# Point mutations in a nanobody designed against a PIG-L family deacetylase

The target was a PIG-L family deacetylase from Nocardiaceae, and the sequence used may represent one domain of the protein. The site lay mostly on helices, with a few loop residues, and mixed hydrophobic side chains with charged ones.

Target sequence: MIDLDDEGTPAHLWTAWGAEHRALEIESCQRLVVVAPHPDDEILGAGGLIALARSNDIPVTVVIVTDGEGAYPGSASYTPRALASLRIEESRRAARVVGAQAPTRLGFPDGAVGSREDELTSALRGVLFRETGPDVWCATTWRNDGHPDHEAVGRATAAACTSSGATLLEFPVWMFQWAHPDDSVVPSDRARTLALPAKIVRTKLAAIDEYSSQTIAASTHPADRPILPPHVLERFAGRSETFFV

Starting nanobody (VHH) sequence: EVQLVESGGGLVQAGGSLRLFCAASGFSISGYWMAWLRQAPGKRREWVADIVRTGYAIYADSVKDRFTISRDNAKNTVSLQMNSLKPEDTAIYFCARIREVVLDFDLEDEDEYDYWGQGTQVTVSS

The predicted pose of the binder on its target:
């Protein structure tokens, strides 16, 4: 379980780690699919990739697996239904900011994606069937990211990519919190770094800002503490993104 | 009435520091991205820094590691701490409110900003 009270690994260690890797070169990508477990994951891990792809007229499809309705158990401010509606709207605004179309929503239950992983794999095969080709890229959360939904989505997407021939890219999200760059579990040999021009970083940060339910406390109640406090956000606000290939 | 008023400019020797302030009225800065831009004599206006609603900052390459933008939503102010000043930092500095951040935002296009301050002069002597 990810513990947000733990400050985790400092962002500057990951910045130094990312500088050591070979570049991810977007030139061979003709179409990008991004598969996110929850609304915000697509921007945190791949918002720069999406914006850069769109600035080069590469078509982007964003698929969001859950509506993120379970993010604030015991909240004084949100019911799960109200939060789902809010996060759907936030995801639409974030997509517009990065130049993507409105996300496709799959409606899987937040916190329980693994119990329906085969069903998710089938749905993602359907999505990728329409996008089959040698130059289709599919980015999703890393299969060992530490959050059960992220791992289930990662596995299901990997299986769908094998069937379709799409190039799989895996982005870490929670790895940055619990791992250290020197840990053997971190697959540094597979890592590629996408450099983000300042303009693209601005666009990514603007999209993150649309997710105010995740970045701003809805109340002083402890159950309303934001999922993305400043020390977490710092890891996604830099001049690069990391993908395991 | 929306107004942005800059202050804190002046003459400083190279290597010195200045802190600029932007006082906003007529709206709450908490809902907006805020920016600093500058215009040197005979040059086009250039973007210096942005600060997003949650306080994260983005800098032009020419000033990063020397300048710090910050916001105080309770006081409705934006500030720019400028350290290690160089003669090429000499300019009129403007505070601005960003209209909307979208893909392909042109940092130098005046239409991307819907309100501006009058500017404050910063002069860095060698």
């Amino acid at each position: 379980m990810i513990d947000l009270d733990d400050e985790g690994t400092p962002a500057h260690l990951w910045t130094a780690w990312g500088a050591e890797h070979r570049a991810l070169e977007i030139e061979s990508c003709q179409r990008l699919v991004v598969v996110a477990p929850h609304p915000d994951d697509e921007i945190l891990g791949a918002g720069g990739l999406i914006a850069l792809a769109r600035s080069n007229d590469i078509p982007v499809t964003v698929v969001i697996v859950t509506d993120g309705e379970g993010a604030y158990p015991g909240s004084a401010s949100y019911t799960p239904r109200a939060l789902a509606s809010l996060r759907i709207e936030e995801s639409r605004r974030a997509a517009r900011v990065v130049g993507a179309q409105a996300p496709t929503r799959l409606g899987f239950p937040d916190g329980a994606v693994g119990s329906r992983e085969d069903e998710l794999t089938s749905a993602l095969r359907g999505v990728l069937f329409r996008e089959t080709g040698p130059d289709v890229w599919c980015a999703t959360t890393w299969r060992n990211d530490g959050h059960p939904d992220h791992e289930a989505v990662g596995r299901a997407t990997a299986a769908a990519c094998t069937s379709s021939g799409a190039t799989l890219l895996e982005f870490p999200v929670w790895m940055f919190q619990w791992a250290h760059p020197d840990d053997s579990v971190v697959p540094s040999d597979r890592a590629r770094t996408l450099a983000l021009p300042a303009k693209i970083v601005r666009t990514k940060l603007a999209a993150i800002d649309e997710y105010s339910s995740q970045t701003i406390a809805a109340s002083t109640h402890p159950a309303d503490r934001p999922i993305l406090p400043p020390h977490v956000l710092e890891r996604f606000a830099g001049r690069s993104e990391t993908f395991f290939v | 009435e929306v107004q942005l008023v800059e202050s804190g400019g002046g003459l400083v020797q190279a290597g010195g520091s200045l802190r600029l302030f932007c006082a906003a009225s007529g709206f709450s800065i908490s809902g907006y991205w805020m920016a600093w831009l500058r215009q040197a004599p005979g040059k086009r206006r250039e973007w210096v820094a942005d600060i997003v609603r949650t306080g994260y900052a983005i800098y032009a390459d020419s000033v990063k590691d020397r300048f710090t933008i910050s916001r105080d939503n309770a006081k409705n102010t934006v500030s720019l701490q400028m350290n290690s000043l160089k003669p090429e930092d000499t300019a009129i500095y403007f505070c601005a409110r960003i209209r909307e951040v979208v893909l392909d935002f042109d940092l130098e296009d005046e239409d991307e900003y819907d309100y501006w301050g009058q500017g404050t002069q910063v002069t860095v002597s060698s």

Residues were numbered sequentially along each chain, not by an antibody scheme. All structures and changes in binding came from computation, and none from experiment. Each step made one mutation in the best design so far and was compared with that design.

## Step 1: leucine 103 to tyrosine

Mutating leucine 103 to tyrosine, in the nanobody's CDR3 loop, was predicted to diminish binding. Neither design could be placed reliably on the target, so contacts could not explain why the larger, aromatic side chain fared worse. Leu103 was retained.

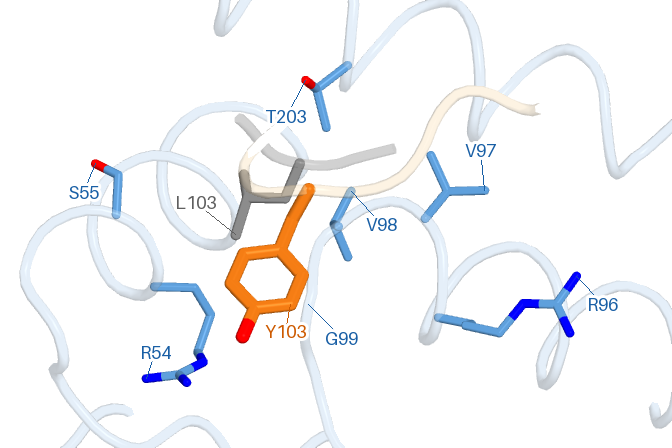
Leucine 103 to tyrosine, with the old side chain in gray, the new one in orange and target residues, including Arg54, Ser55, Val97 and Val98, in blue. Throughout, dashed lines are the polar contacts of just the one model drawn; the text follows the consensus of the predictions, so the two can differ.

## Step 2: isoleucine 58 to glutamine

With the CDR2 mutation of isoleucine 58 to glutamine, the nanobody was predicted to bind more weakly. A branched hydrocarbon gave way to a polar amide, but the binding geometry remained too uncertain to tie the loss to any contact. The starting sequence remained the best design so far.

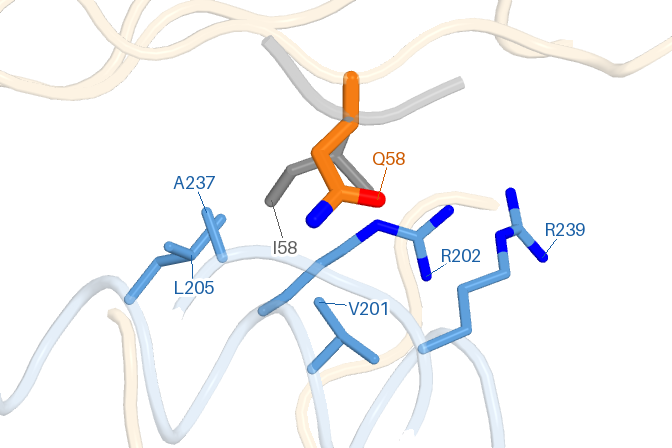
Isoleucine 58 to glutamine, shown with target residues Val201, Arg202, Leu205, Ala237 and Arg239.

## Step 3: tyrosine 56 to phenylalanine

Changing tyrosine 56 to phenylalanine in CDR2 was predicted to boost binding. Where the starting design had no dependable placement, the variant set Phe56 against the target's Leu233, Glu234 and Ala237. The mutation removed only a hydroxyl group. Burying a hydroxyl without a hydrogen-bond partner is costly, so this partly hydrophobic patch may have suited the plain ring better. Phe56 was carried forward.

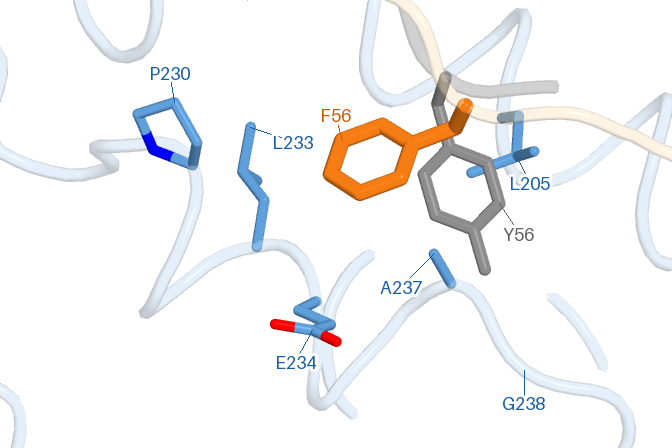
Tyrosine 56 to phenylalanine, among target residues including Leu205, Leu233, Glu234 and Ala237.

## Step 4: tryptophan 33 to phenylalanine

The CDR1 mutation of tryptophan 33 to phenylalanine gave a design predicted to bind more tightly. Trp33 had rested on the target's Arg202, Leu205 and Ala206 and formed a hydrogen bond with Asp209. Phe33 gave up that bond and lay against target Leu205, Ala206 and Asp209.

The nanobody also shifted. Its Val52 met target Asp209, the backbone of its Thr54 hydrogen-bonded to the same aspartate, and its Arg53 formed a salt bridge with target Glu210. Meanwhile, its Trp47 left target Ala198 and its Ile58 left target Val201 and Arg202. The smaller ring may have let CDR2 settle closer to Asp209. Phe33 was kept.

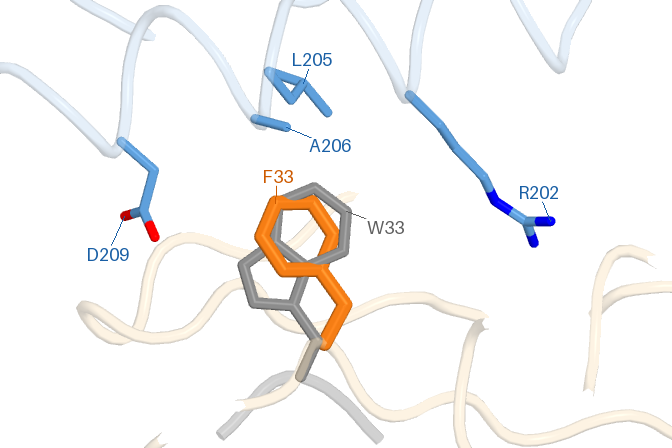
Tryptophan 33 to phenylalanine, beside target residues Arg202, Leu205, Ala206 and Asp209.

## Step 5: valine 102 to glycine

Weaker binding was predicted for valine 102 to glycine in CDR3. Val102 had made no lasting contact with the target, and Gly102 only grazed the target's Val97 and Thr203. The nanobody nevertheless moved, bringing its Asp50 and Ile58 onto target Arg202 and its Val52 onto target Leu205. In exchange, its Phe33 lost target Leu205, and its Thr54 lost both packing and a backbone hydrogen bond with target Asp209. Glycine frees the backbone, so valine may have helped indirectly by steadying the loop. Val102 stayed.

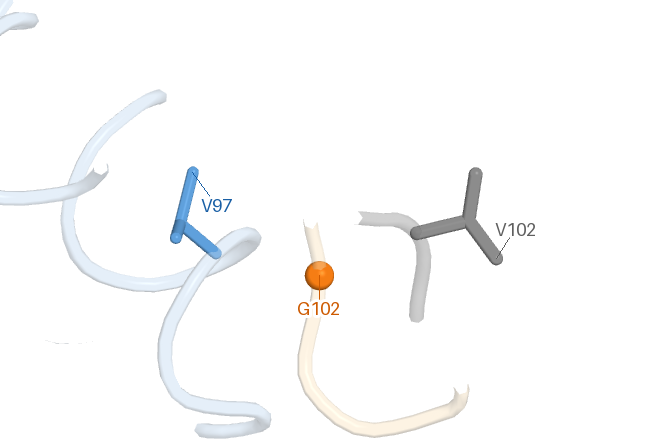
Valine 102 to glycine, shown with target residue Val97.

## Step 6: phenylalanine 33 to glutamine

Mutating phenylalanine 33 to glutamine in CDR1 was predicted to diminish binding. The ring had sat against the target's Leu205, Ala206 and Asp209, whereas Gln33 merely brushed these residues and Arg202. Contacts also disappeared between the nanobody's Thr54, Phe56 and Leu107 and the target's Asp209, Leu205 and Lys199, respectively. Together with step 4, this suggested that a single aromatic ring fitted the helix surface better than either a bulkier double ring or a flexible polar chain. Phe33 was retained.

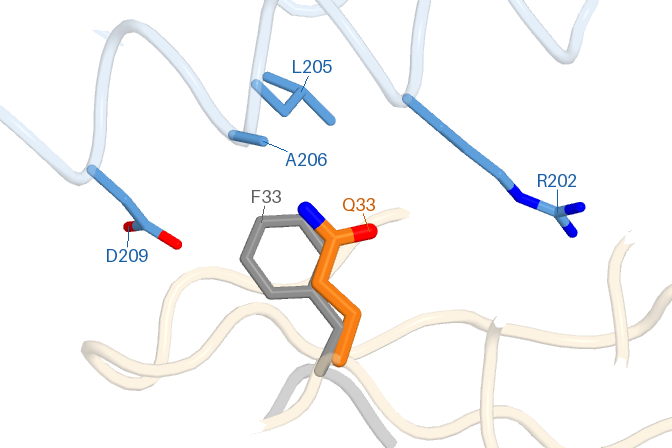
Phenylalanine 33 to glutamine, beside target residues Arg202, Leu205, Ala206 and Asp209.

## Step 7: valine 52 to serine

After the mutation of valine 52 to serine in CDR2, the design was predicted to bind more tightly. Val52 had pressed against the target's Asp209, while Ser52 contacted its Leu205 as the nanobody repositioned. The nanobody's Phe33 reached target Arg202, and its Trp47 and Ile58 reached target Ala198, although its Phe33 and Thr54 lost contacts with target Asp209. Removing a branched hydrophobic group from beside a carboxylate plausibly outweighed those losses. Ser52 joined the best design so far.

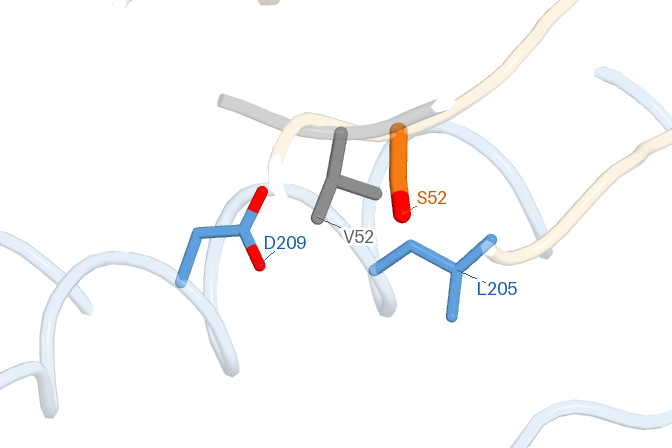
Valine 52 to serine, with target residues Leu205 and Asp209.

## Step 8: leucine 107 to proline

Changing leucine 107 to proline in CDR3 was predicted to boost binding greatly. Leu107 had leaned on the target's Arg202, which Pro107 scarcely reached, so local contact did not explain the gain.

Elsewhere, the nanobody's Arg53 gained a hydrogen bond to the backbone of target Asp209 while losing a salt bridge with that residue, and its Thr54 settled against target Thr215 and Leu233. Its Trp47 and Ser52 drew away from target Ala198 and Leu205, respectively. Proline restricts the backbone and may have favored a CDR3 shape that seated the rest of the interface better. Pro107 was carried forward.

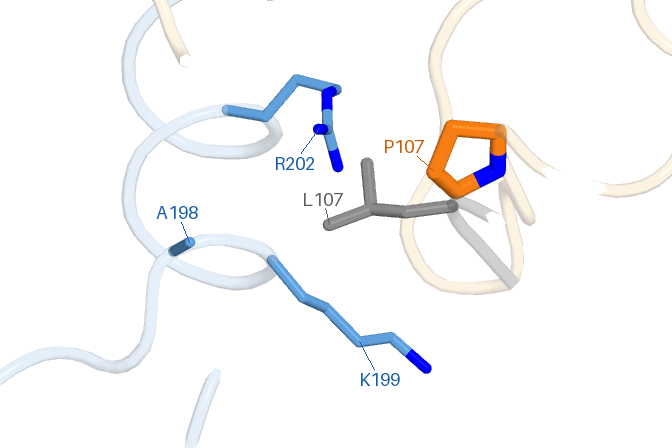
Leucine 107 to proline, near target residues Ala198, Lys199 and Arg202.

## Step 9: arginine 53 to asparagine

Predicted binding was essentially unchanged by arginine 53 to asparagine in CDR2. Both residues lay against the target's Asp209 and hydrogen-bonded to it through their own backbone. Only arginine added a hydrogen bond to the aspartate's backbone, and neither that bond nor the positive charge appeared to matter much. The best design so far kept Arg53.

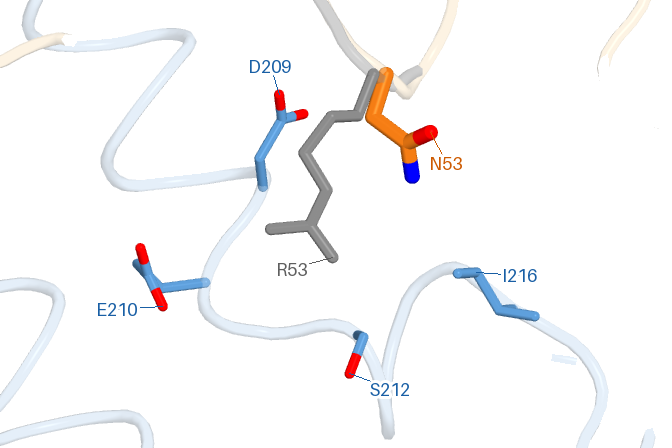
Arginine 53 to asparagine, with target residues Asp209, Glu210, Ser212 and Ile216.

## Step 10: serine 52 to valine

Returning serine 52 to valine, now with Pro107 present, gave a design predicted to bind far more weakly. Ser52 had only skimmed the target's Leu205 and Asp209, and Val52 pressed on both. The nanobody's Phe33 traded target Arg202 and Leu205 for Asp209, and its Thr54 lost target Thr215, although its Arg53 regained a salt bridge with target Asp209. In agreement with step 7, valine seemed to suit this spot poorly, making closer contact at the expense of its neighbors. Ser52 stayed.

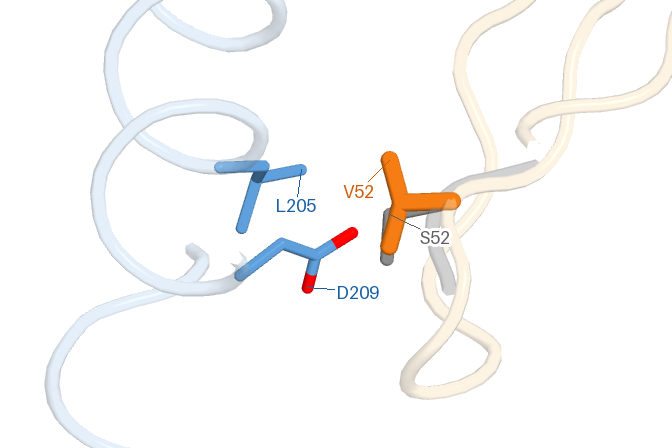
Serine 52 to valine, with target residues Leu205 and Asp209.

## Step 11: serine 52 to asparagine

With serine 52 to asparagine, the nanobody was predicted to bind about as tightly as before. Asn52 sat more firmly than serine against the target's Leu205 and Asp209, and hydrogen-bonded to the latter. The nanobody's Arg53 gained a salt bridge with target Glu210, and its Pro107 closed on target Arg202. Its Thr54, however, lost a hydrogen bond to target Asp209 and its contacts with Thr215 and Leu233.

These changes apparently canceled out. Because asparagine was tolerated, valine's drawback was more likely its branching close to the backbone or its lack of polarity than size alone. Ser52 was retained.

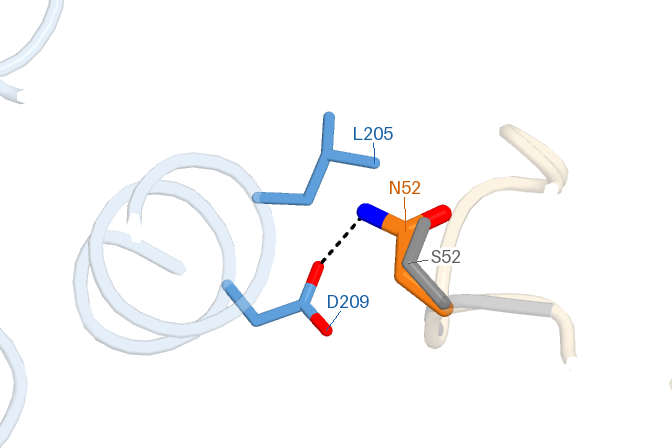
Serine 52 to asparagine, with target residues Leu205 and Asp209.

## Step 12: leucine 103 to tryptophan

The CDR3 mutation of leucine 103 to tryptophan was predicted to diminish binding. Leu103 had nestled among the target's Ala51, Arg54, Ser55 and Val98, with a hydrogen bond between its backbone and that of target Val97. Trp103 preserved the bond and lay on target Val98 and Gly99, but lost Ala51, Arg54 and Ser55. Since tyrosine also fared worse in step 1, this patch probably accommodated leucine better than a large aromatic ring. Leu103 was kept.

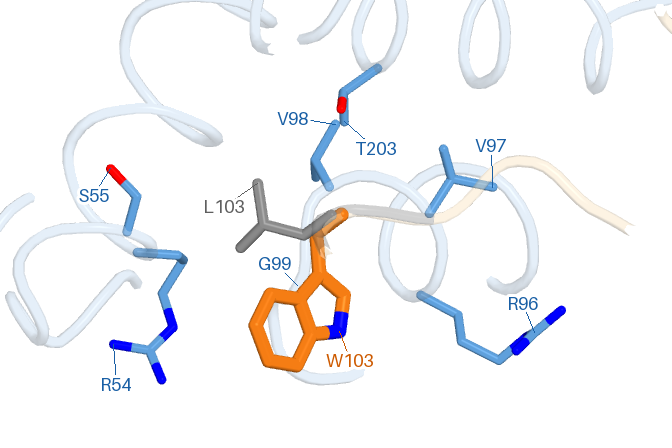
Leucine 103 to tryptophan, among target residues including Arg54, Ser55, Val97, Val98 and Gly99.

## Step 13: aspartate 50 to tyrosine

Changing aspartate 50 to tyrosine in CDR2 produced a variant predicted to bind more weakly. Both side chains contacted the target's Arg202, but only aspartate formed a salt bridge with it. The nanobody's Phe33 also moved from target Arg202 and Leu205 to Asp209. Its Ser52 gained packing and a hydrogen bond with that aspartate, while its Arg53 lost the bond to the aspartate's backbone. The missing charge pair and the added bulk could each have contributed. Asp50 stayed.

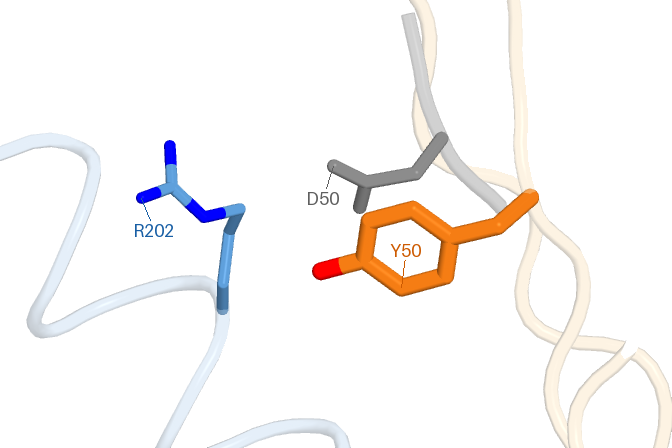
Aspartate 50 to tyrosine, beside target residue Arg202.

## Step 14: isoleucine 58 to aspartate

Mutating isoleucine 58 to aspartate in CDR2 was predicted to diminish binding sharply. Ile58 had covered the target's Val201, Arg202 and Leu205, and Asp58 replaced that packing with a salt bridge to Arg202. The nanobody's Asp50 lost its close packing against that arginine, and its Thr54 lost target Thr215 and Leu233. A new charge pair apparently could not replace the hydrophobic contact, a reading consistent with the glutamine result in step 2. Ile58 was retained.

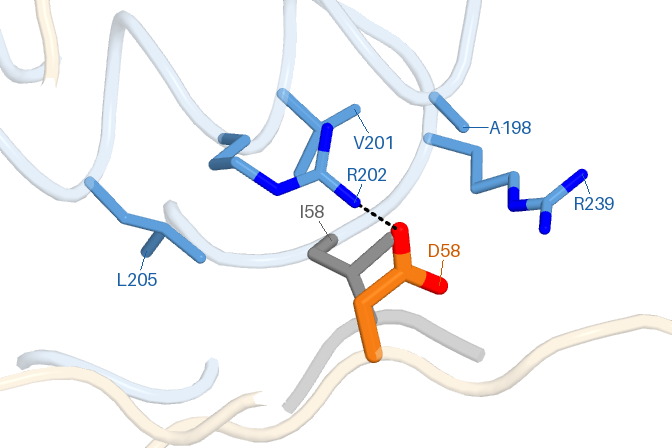
Isoleucine 58 to aspartate, with target residues Ala198, Val201, Arg202, Leu205 and Arg239.

## The final design and what the target favored

The best design overall was the one from step 8, combining tryptophan 33 to phenylalanine, valine 52 to serine, tyrosine 56 to phenylalanine and leucine 107 to proline. It was predicted to bind far more tightly than the starting nanobody, and its interface was modelled with confidence.

Final nanobody sequence: EVQLVESGGGLVQAGGSLRLFCAASGFSISGYFMAWLRQAPGKRREWVADISRTGFAIYADSVKDRFTISRDNAKNTVSLQMNSLKPEDTAIYFCARIREVVLDFDPEDEDEYDYWGQGTQVTVSS

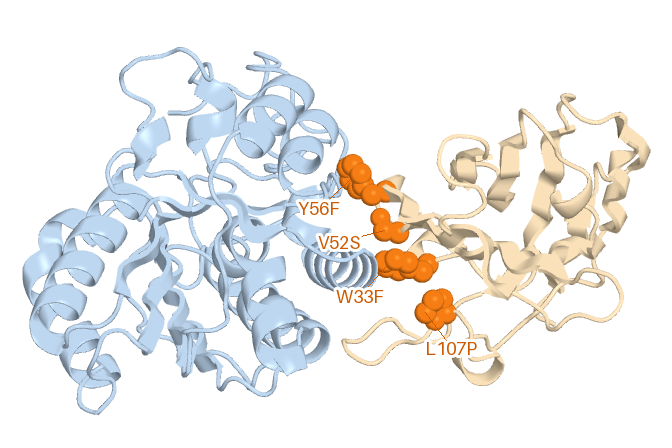
The whole final complex, with the target in pale blue, the nanobody in pale orange and the side chains that differ from the start as orange spheres.

The predictions favored a binder with well-fitted hydrophobic side chains around the target's Leu205: phenylalanine at 33, isoleucine at 58, and phenylalanine at 56 extending toward target Leu233 and Ala237. Leucine at 103 suited a second patch around target Val98. Proline at 107 and valine at 102 were preferred despite little direct contact, possibly for shaping CDR3.

Beside the target's charges, the predictions favored aspartate at 50 to pair with Arg202, and a compact polar residue, serine or asparagine, at 52 next to Asp209. The binder's backbone at 53 and 54 also bonded to that aspartate, with arginine and asparagine serving about equally at 53. Other modelled contacts went untested, including those of the binder's Thr54 side chain, its Val101 and Phe105 on target Arg202, and its Glu100 with target Arg96.

The predictions disfavored tryptophan or glutamine at 33, tyrosine at 50 or 56, glycine at 102 and large aromatic rings at 103. The heaviest predicted penalties came with valine at 52, leucine in place of proline at 107, and the exchange of hydrophobic packing for a negative charge at 58.